Client: This site on a PaaI family thioesterase is mostly greasy helix surface, edged with charges. How does a binder cover the hydrocarbon while satisfying the polar rim?

The target is MDHEAVIEQVLSSLKKAELAPEKAFLFHFFNFKFSYDDENKQCMIECPVTEIMFNPLGTVHGGILTYLADTAIAHLNHRFKGELYVSLELKTSYLKAVTSGKLMAKARYTQEGNNVIFGECVIENENGELISTTSGTFYRTKKR

My starting minibinder, 80 residues long, is MKEFSEDTEKLLEIVRDLLRRIFAAFPDDPQAIFAGIMEVVDSYLVAKRLLDENGSPHEEVASYMISRTDEFIAARKAAQ

In silico complex, binder last:
């Protein structure tokens, strides 16, 4: 990987996170691009694949894929419920290794309760191939 | 708008130097590099809080950041 480019990305991400504290350092560092489909109640995150994400086998680490999916569902909740939810459970199935290109996460609800939300996120590559599926259970915080 | 205090800019230069140390220590290990980045980032956030809230001298918080990175590198190499 290009060491100086990564160093500059870290510095840039720290500065962005300080100016916008509601966004995590990692959102900036991984270059997450958020978008929403309000008609269908979906949250999408586009994320470029970078070598910093790799496991020892040289493919995107499964933990990164689950983090991306969890983030997409959390932002789905924030957008369409206007409240903060905490993750209670996530289950990810890893279907295809990824070494380059882009990841496209798409999050949607499977069941919307008052205090408990069931969501899912599929992650595809830029060719539309399925990389992983995540299902999750989320619980509403006390915040009004 | 893009203004950061002189103290913050000095801490960011230390981050740059420490990240170069992480890369020098683990040039072909993306997981060690990522963990090292998170170690350096956390040390910066702590150092900045100590500077901003407690008025800690820059030399003291810089030494803290450097010490954390050195300890991380040593511990990770010992686990290999």
């Amino acid at each position: 990987m290009d060491h100086e480019a990564v160093i500059e990305q870290v510095l840039s991400s720290l500065k962005k996170a300080e100016l916008a504290p509601e966004k995590a350092f990692l959102f900036h560092f991984f270059n997450f691009k958020f978008s929403y489909d309000d008609e269908n109640k979906q949250c999408m995150i586009e994320c470029p694949v970078t070598e910093i994400m790799f496991n020892p086998l040289g493919t995107v680490h499964g933990g990164i894929l689950t983090y991306l999916a969890d983030t997409a569902i959390a932002h789905l909740n924030h957008r369409f419920k206007g409240e903060l939810y905490v993750s209670l459970e996530l289950k990810t199935s890893y279907l295809k290794a990824v070494t380059s290109g882009k990841l496209m996460a798409k999050a949607r609800y499977t069941q919307e309760g008052n205090n408990v939300i069931f969501g899912e996120c599929v992650i595809e590559n830029e060719n539309g191939e399925l990389i992983s599926t995540t299902s999750g259970t989320f619980y509403r915080t006390k915040k009004r | 708008m893009k203004e950061f205090s002189e103290d913050t800019e000095k801490l960011l230069e230390i981050v740059r130097d420490l990240l170069r140390r992480i890369f020098a220590a683990f040039p072909d290990d993306p997981q060690a590099i990522f963990a090292g980045i998170m170690e350096v980032v956390d040390s910066y956030l702590v150092a900045k809080r100590l500077l901003d809230e407690n008025g800690s001298p820059h030399e003291e918080v810089a030494s803290y950041m450097i010490s954390r990175t050195d300890e991380f590198i040593a511990a990770r190499k010992a686990a290999q």

Consultant: It uses two helices and a leading loop. Every structure and effect I describe is computed, with nothing confirmed by experiment. Residues are the binder's unless assigned to the target, and each design is compared with the parent sequence, the best so far.

Client: Loop residue F4 lies against target K15, E18 and L19. In helix 1, E9 grazes target K15, and L19 meets target I7 and V10. Would I regret ordering F4→Y/E9→K/L19→W?

Consultant: Probably; predicted binding is far worse. Y4 hydrogen-bonds to the target's K15 backbone but leaves target L19, K9 has no steady partner, and K48 loses its salt bridge to target E18. W19 keeps leucine's neighbours, though its bulk may shift the helix.

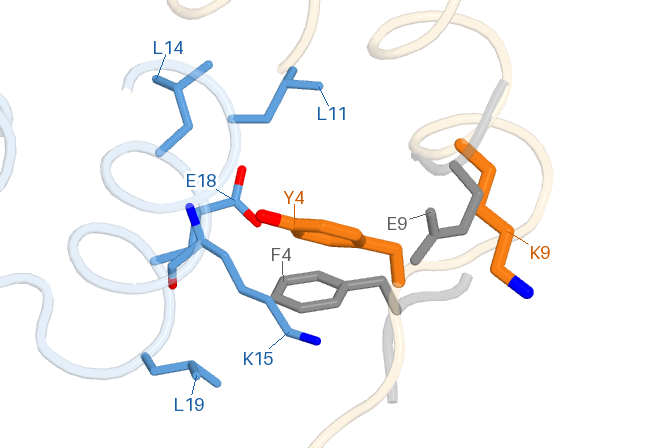
F4→Y/E9→K near target K15, E18 and L19, with old side chains gray, new ones orange and target residues blue. These views use one predicted model apiece and draw its polar contacts as dashes; only those that persist from model to model count as bonds in the text.

Client: L12 touches target L11, L14 and K15; F23 covers target M1, H3, V6 and I7; F34, in helix 2, sits among target L26, F29, F30 and I52. With L12→M/F23→L/F34→W, is binding predicted to drop?

Consultant: Yes, steeply. M12 and W34 keep their partners, while L23 loses target M1 and V6. Leucine may cover too little, or tryptophan may crowd its patch.

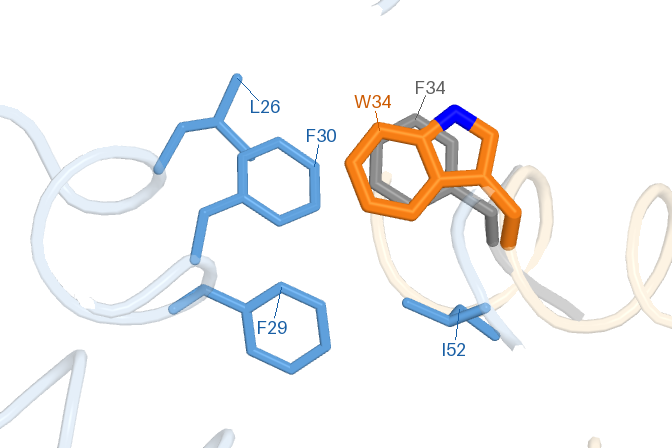
F34→W with target L26, F29, F30 and I52.

Client: I22 has no steady target contact, and P30 rests on target M1. Does I22→V/P30→V make a better or worse binder?

Consultant: A better one, as modelled, and it becomes the parent sequence. V22 stays off the interface, while V30 also reaches target I52, plausibly extending the hydrophobic cover. Q31 trades its hydrogen bond with target H61 for one to the target's F54 backbone.

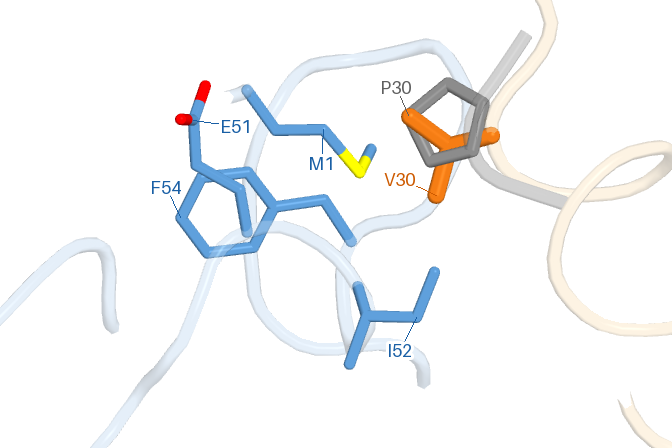
P30→V beside target M1, I52 and F54.

Client: I14 and L18 make no lasting target contact, and L45 brushes target L14. Is I14→V/L18→N/L45→Q an order I'd regret?

Consultant: No, predicted binding improves, so all three carry forward. V14 and N18 remain uninvolved, Q45 skims target L14 and F25, and I37 gains target F25. Such small shifts leave the gain largely unexplained.

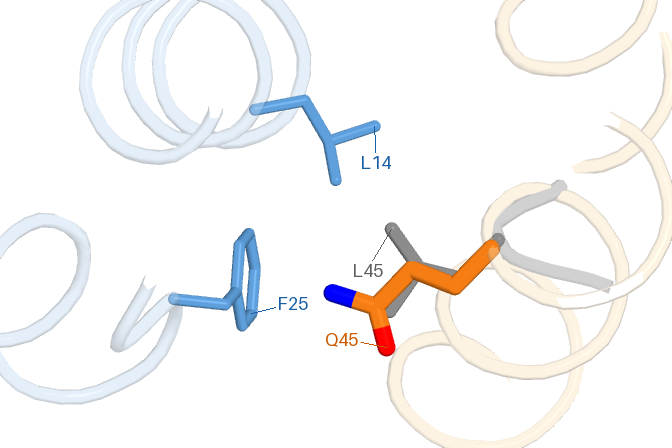
L45→Q near target L14 and F25.

Client: Assume F4→A/L19→R/F34→L, changing the loop's ring, the leucine on target I7 and V10, and the ring by target F29. Should binding fall?

Consultant: Yes, it's predicted to fall sharply, and no reliable bound arrangement emerges. Shrinking both rings while putting charge against hydrocarbon probably removes too much hydrophobic contact.

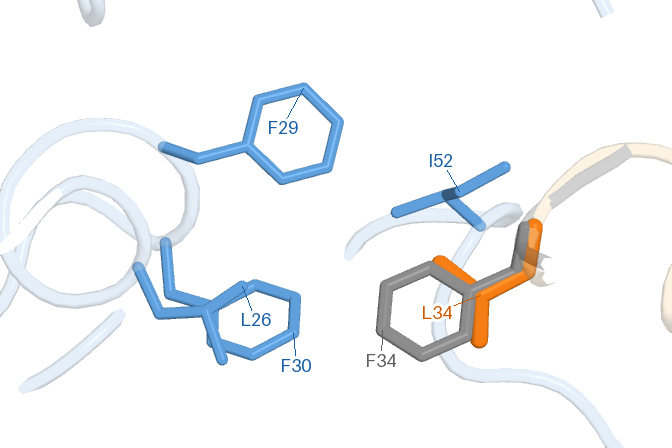
F34→L laid onto the parent's pose, with target L26, F29, F30 and I52.

Client: Q31 now leans on target P56, and A32 has no regular partner. Better or worse with Q31→E/A32→V?

Consultant: Neither; the prediction is comparable, and the parent stays. E31 keeps target P56 and hydrogen-bonds to target H61, while V32 finds nothing. Lost contacts, F23 with target M1 and I33 with target I52, may offset the bond.

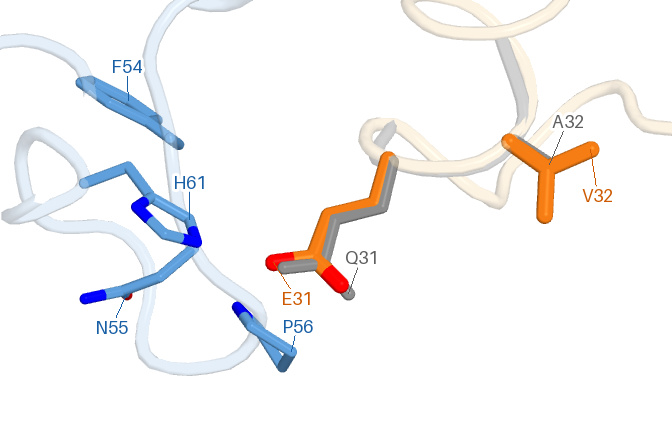
Q31→E/A32→V near target P56 and H61.

Client: R16 lies along target I7 and L11 and salt-bridges target E8. Q31 meets target P56, I33 target I52, and V41 target L14 and F25. Would R16→F/Q31→E/I33→Q/V41→A be a regrettable order?

Consultant: No, modelled binding improves, making this the parent sequence. F16 covers target I7 and L11 without the bridge, E31 bonds to target H61, Q33 makes only glancing contact, and A41 keeps target F25. I37 gains target F29 and Q45 settles on target L14, so the smaller alanine may let helix 2 seat better, though no substitution can be credited alone.

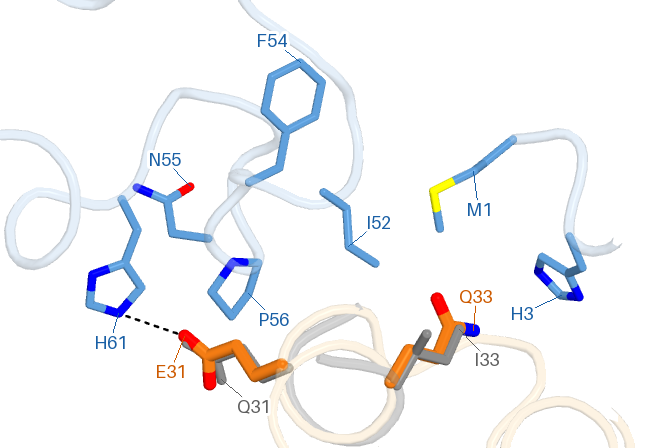
Q31→E/I33→Q near target I52, P56 and H61.

Client: L12 now contacts target L11 and K15, while L19 and F34 hold their hydrophobic patches. Would L12→I/L19→F/F34→Y lower binding?

Consultant: Yes, greatly, by prediction, and the binder has no convincing placement. All remain largely hydrophobic, which suggests that shape matters too, or that tyrosine's hydroxyl is unwelcome.

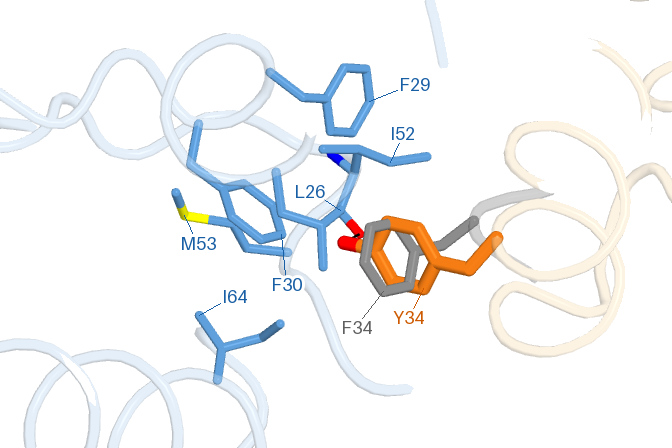
F34→Y with target L26, F29, F30 and I52.

Client: E3, in the loop, has no stable contact, and F16 covers target I7 and L11. Which way does E3→M/F16→M move things?

Consultant: Neither way; predicted binding is similar, so the parent stands. M3 grazes target L19 and M16 keeps only target I7. The ring at 16 seems dispensable.

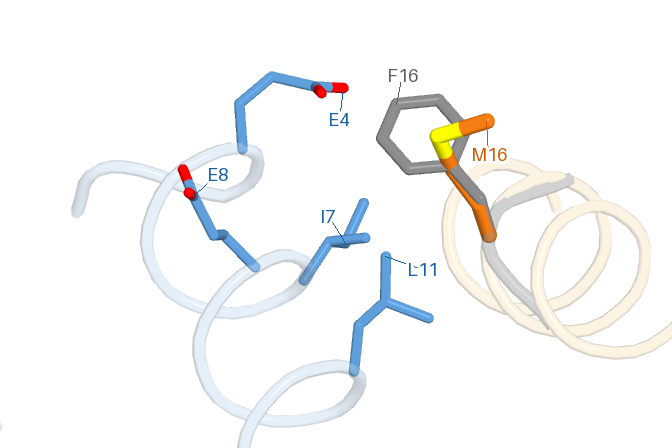
F16→M beside target I7, E8 and L11.

Client: F23 spans target H3, V6 and I7, Q33 skims target M1, H3 and I52, and F34 fills its patch. Would I regret F23→S/Q33→S/F34→A?

Consultant: Probably; expected binding is much weaker. S23 hydrogen-bonds to target H3 but loses its other partners, S33 touches target M1, A34 retains only target I52, and E31 leaves target H61. The new bond seems poor compensation for the lost rings.

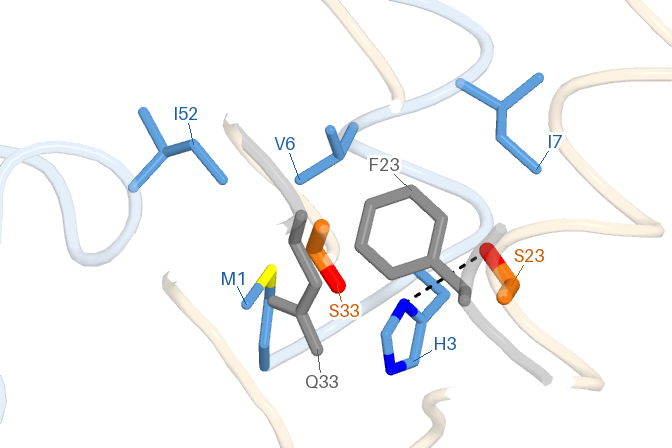
F23→S/Q33→S near target M1, H3, V6 and I7.

Client: E31 bonds to target H61, Q33 is peripheral, and F34 adjoins target L26 and F29. Assuming E31→K/Q33→K/F34→L, does binding drop?

Consultant: Yes, heavily in the prediction, leaving no trustworthy complex. Lysine cannot accept a hydrogen bond as glutamate can, and leucine may underfill the ring's space.

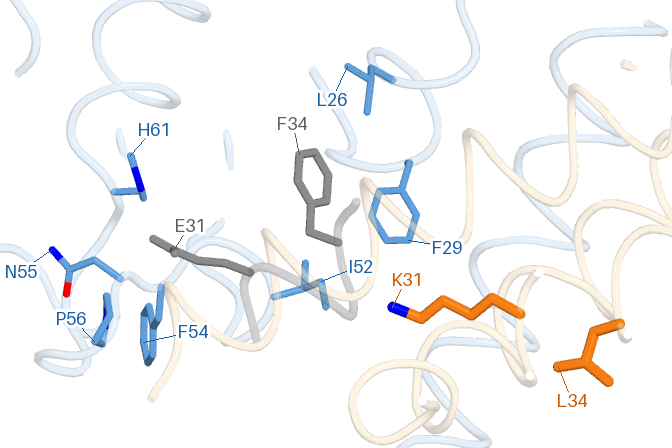
F34→L/E31→K laid onto the parent's pose, near target F29, I52 and H61.

Client: F16 rests on target I7 and L11; R21 has no persistent target contact. Is F16→R/R21→A better or worse?

Consultant: Neither; it's computed to be comparable, and the parent remains. R16 keeps both partners and restores the bridge to target E8, while A21 stays clear. Arginine's hydrocarbon stem apparently serves about as well as a ring.

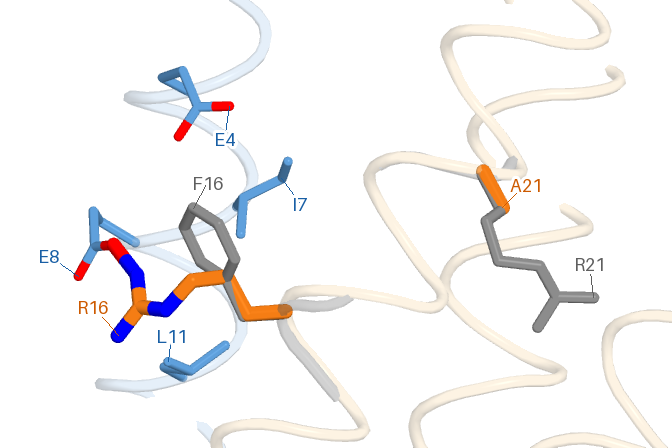
F16→R/R21→A near target I7, E8 and L11.

Client: V15 touches target L11 and L14, L19 target I7 and V10, and Y44 lies on target L14, hydrogen-bonding to target E18. Would I be sorry to order V15→L/L19→D/Y44→M?

Consultant: Probably; modelled binding is far poorer, with no dependable docking. Burying aspartate against hydrocarbon is likely costly, and methionine lacks tyrosine's hydroxyl.

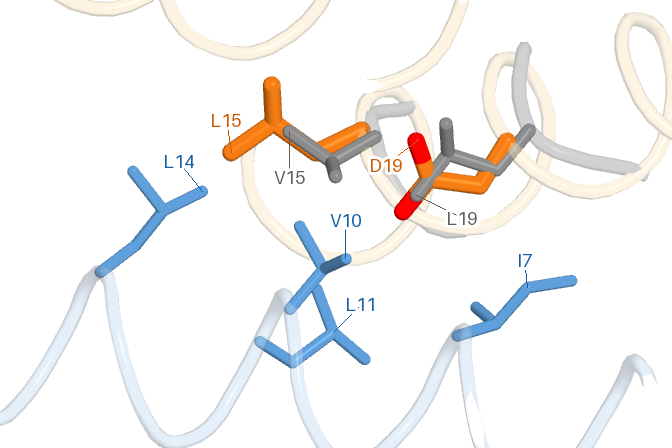
V15→L/L19→D laid onto the parent's pose, with target I7, V10, L11 and L14.

Client: Suppose F23→H/F34→D replaces the rings against target V6 and I7 and target F29 and F30. Is a drop predicted?

Consultant: Yes, a large one, and the binder's position becomes uncertain. Both patches receive polar groups, which probably resist giving up their water.

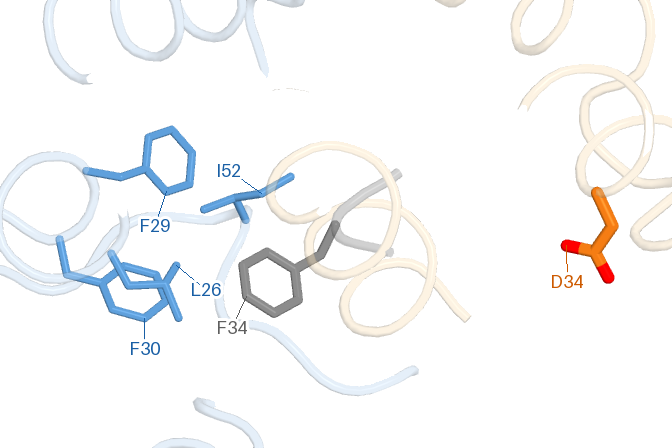
F34→D laid onto the parent's pose, with target L26, F29, F30 and I52.

Client: F16 covers target I7 and L11, F34 its hydrophobic cluster, and Y44 target L14 and E18. Does F16→A/F34→Y/Y44→E help or hurt?

Consultant: It's predicted to hurt. A16 keeps only target L11, and Y34 loses target L26 and F29. E44 loses the bond to target E18, which T8 picks up. Thinner hydrophobic cover is a plausible cause.

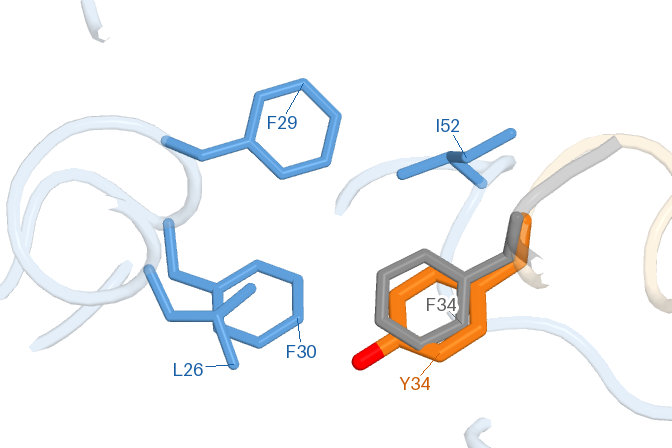
F34→Y with target L26, F29, F30 and I52.

Client: F4 sits on target K15, E18 and L19, and the binder's L19 on target I7 and V10. Would I regret F4→E/L19→F?

Consultant: Probably; computed binding is much worse. E4 makes no steady contact, perhaps repelled by target E18. F19 keeps leucine's partners but may fit them badly.

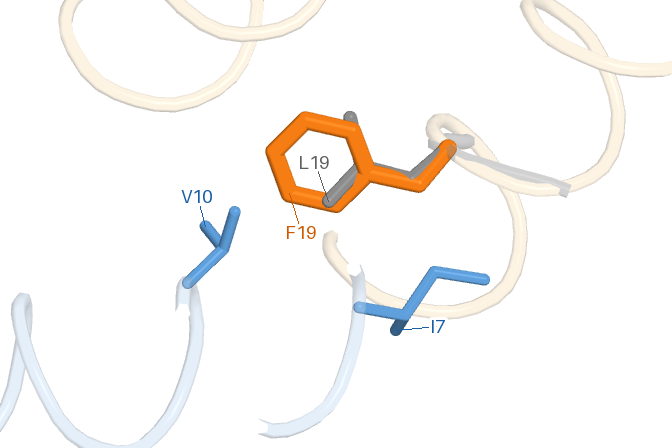
L19→F against target I7 and V10.

Client: E9 has no lasting partner, F23 covers target H3, V6 and I7, and V30 touches target I52. Would E9→D/F23→H/V30→L reduce binding?

Consultant: Yes, it's predicted to drop. D9 stays free, H23 retains only target H3, L30 swaps target I52 for M1, and F16 loses target L11. Histidine may be too polar for this patch.

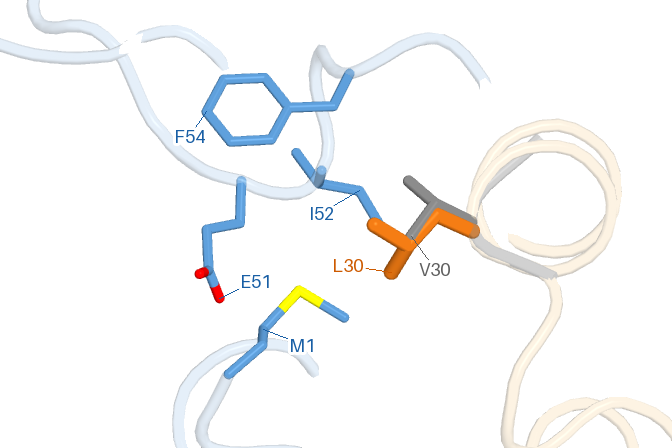
V30→L near target M1, I52 and F54.

Client: Which design comes out best?

Consultant: The one combining I14→V/R16→F/L18→N/I22→V/P30→V/Q31→E/I33→Q/V41→A/L45→Q. It has a confidently modelled interface and far better predicted binding than the start.

Its sequence is MKEFSEDTEKLLEVVFDNLRRVFAAFPDDVEAQFAGIMEVADSYQVAKRLLDENGSPHEEVASYMISRTDEFIAARKAAQ

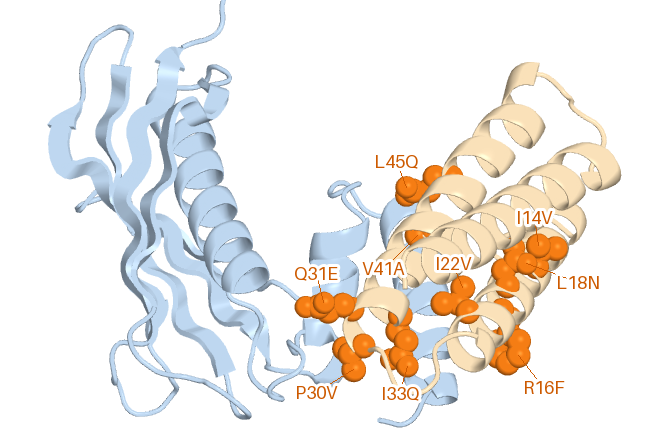
The final complex, target pale blue and binder pale orange, with side chains that differ from the start as orange spheres.

Client: So what does this target want?

Consultant: The predictions favor a closely fitted hydrophobic core: F34 against target L26, F29, F30 and I52, supported by I37; L19 on target I7 and V10; F23 over target H3, V6 and I7; and F4 across target K15, E18 and L19. Every design altering 4, 19, 23 or 34 fares worse, although none changes one alone.

Around that core, the favored design has valine at 30, alanine at 41 and polar partners for the rim: R20 for target E4, E31 for target H61, and Y44 and K48 for target E18. Position 16 tolerates phenylalanine, methionine or arginine. The predictions argue against charging or shrinking the core residues, enlarging 19 or 34, or trading hydrophobic cover for a hydrogen bond.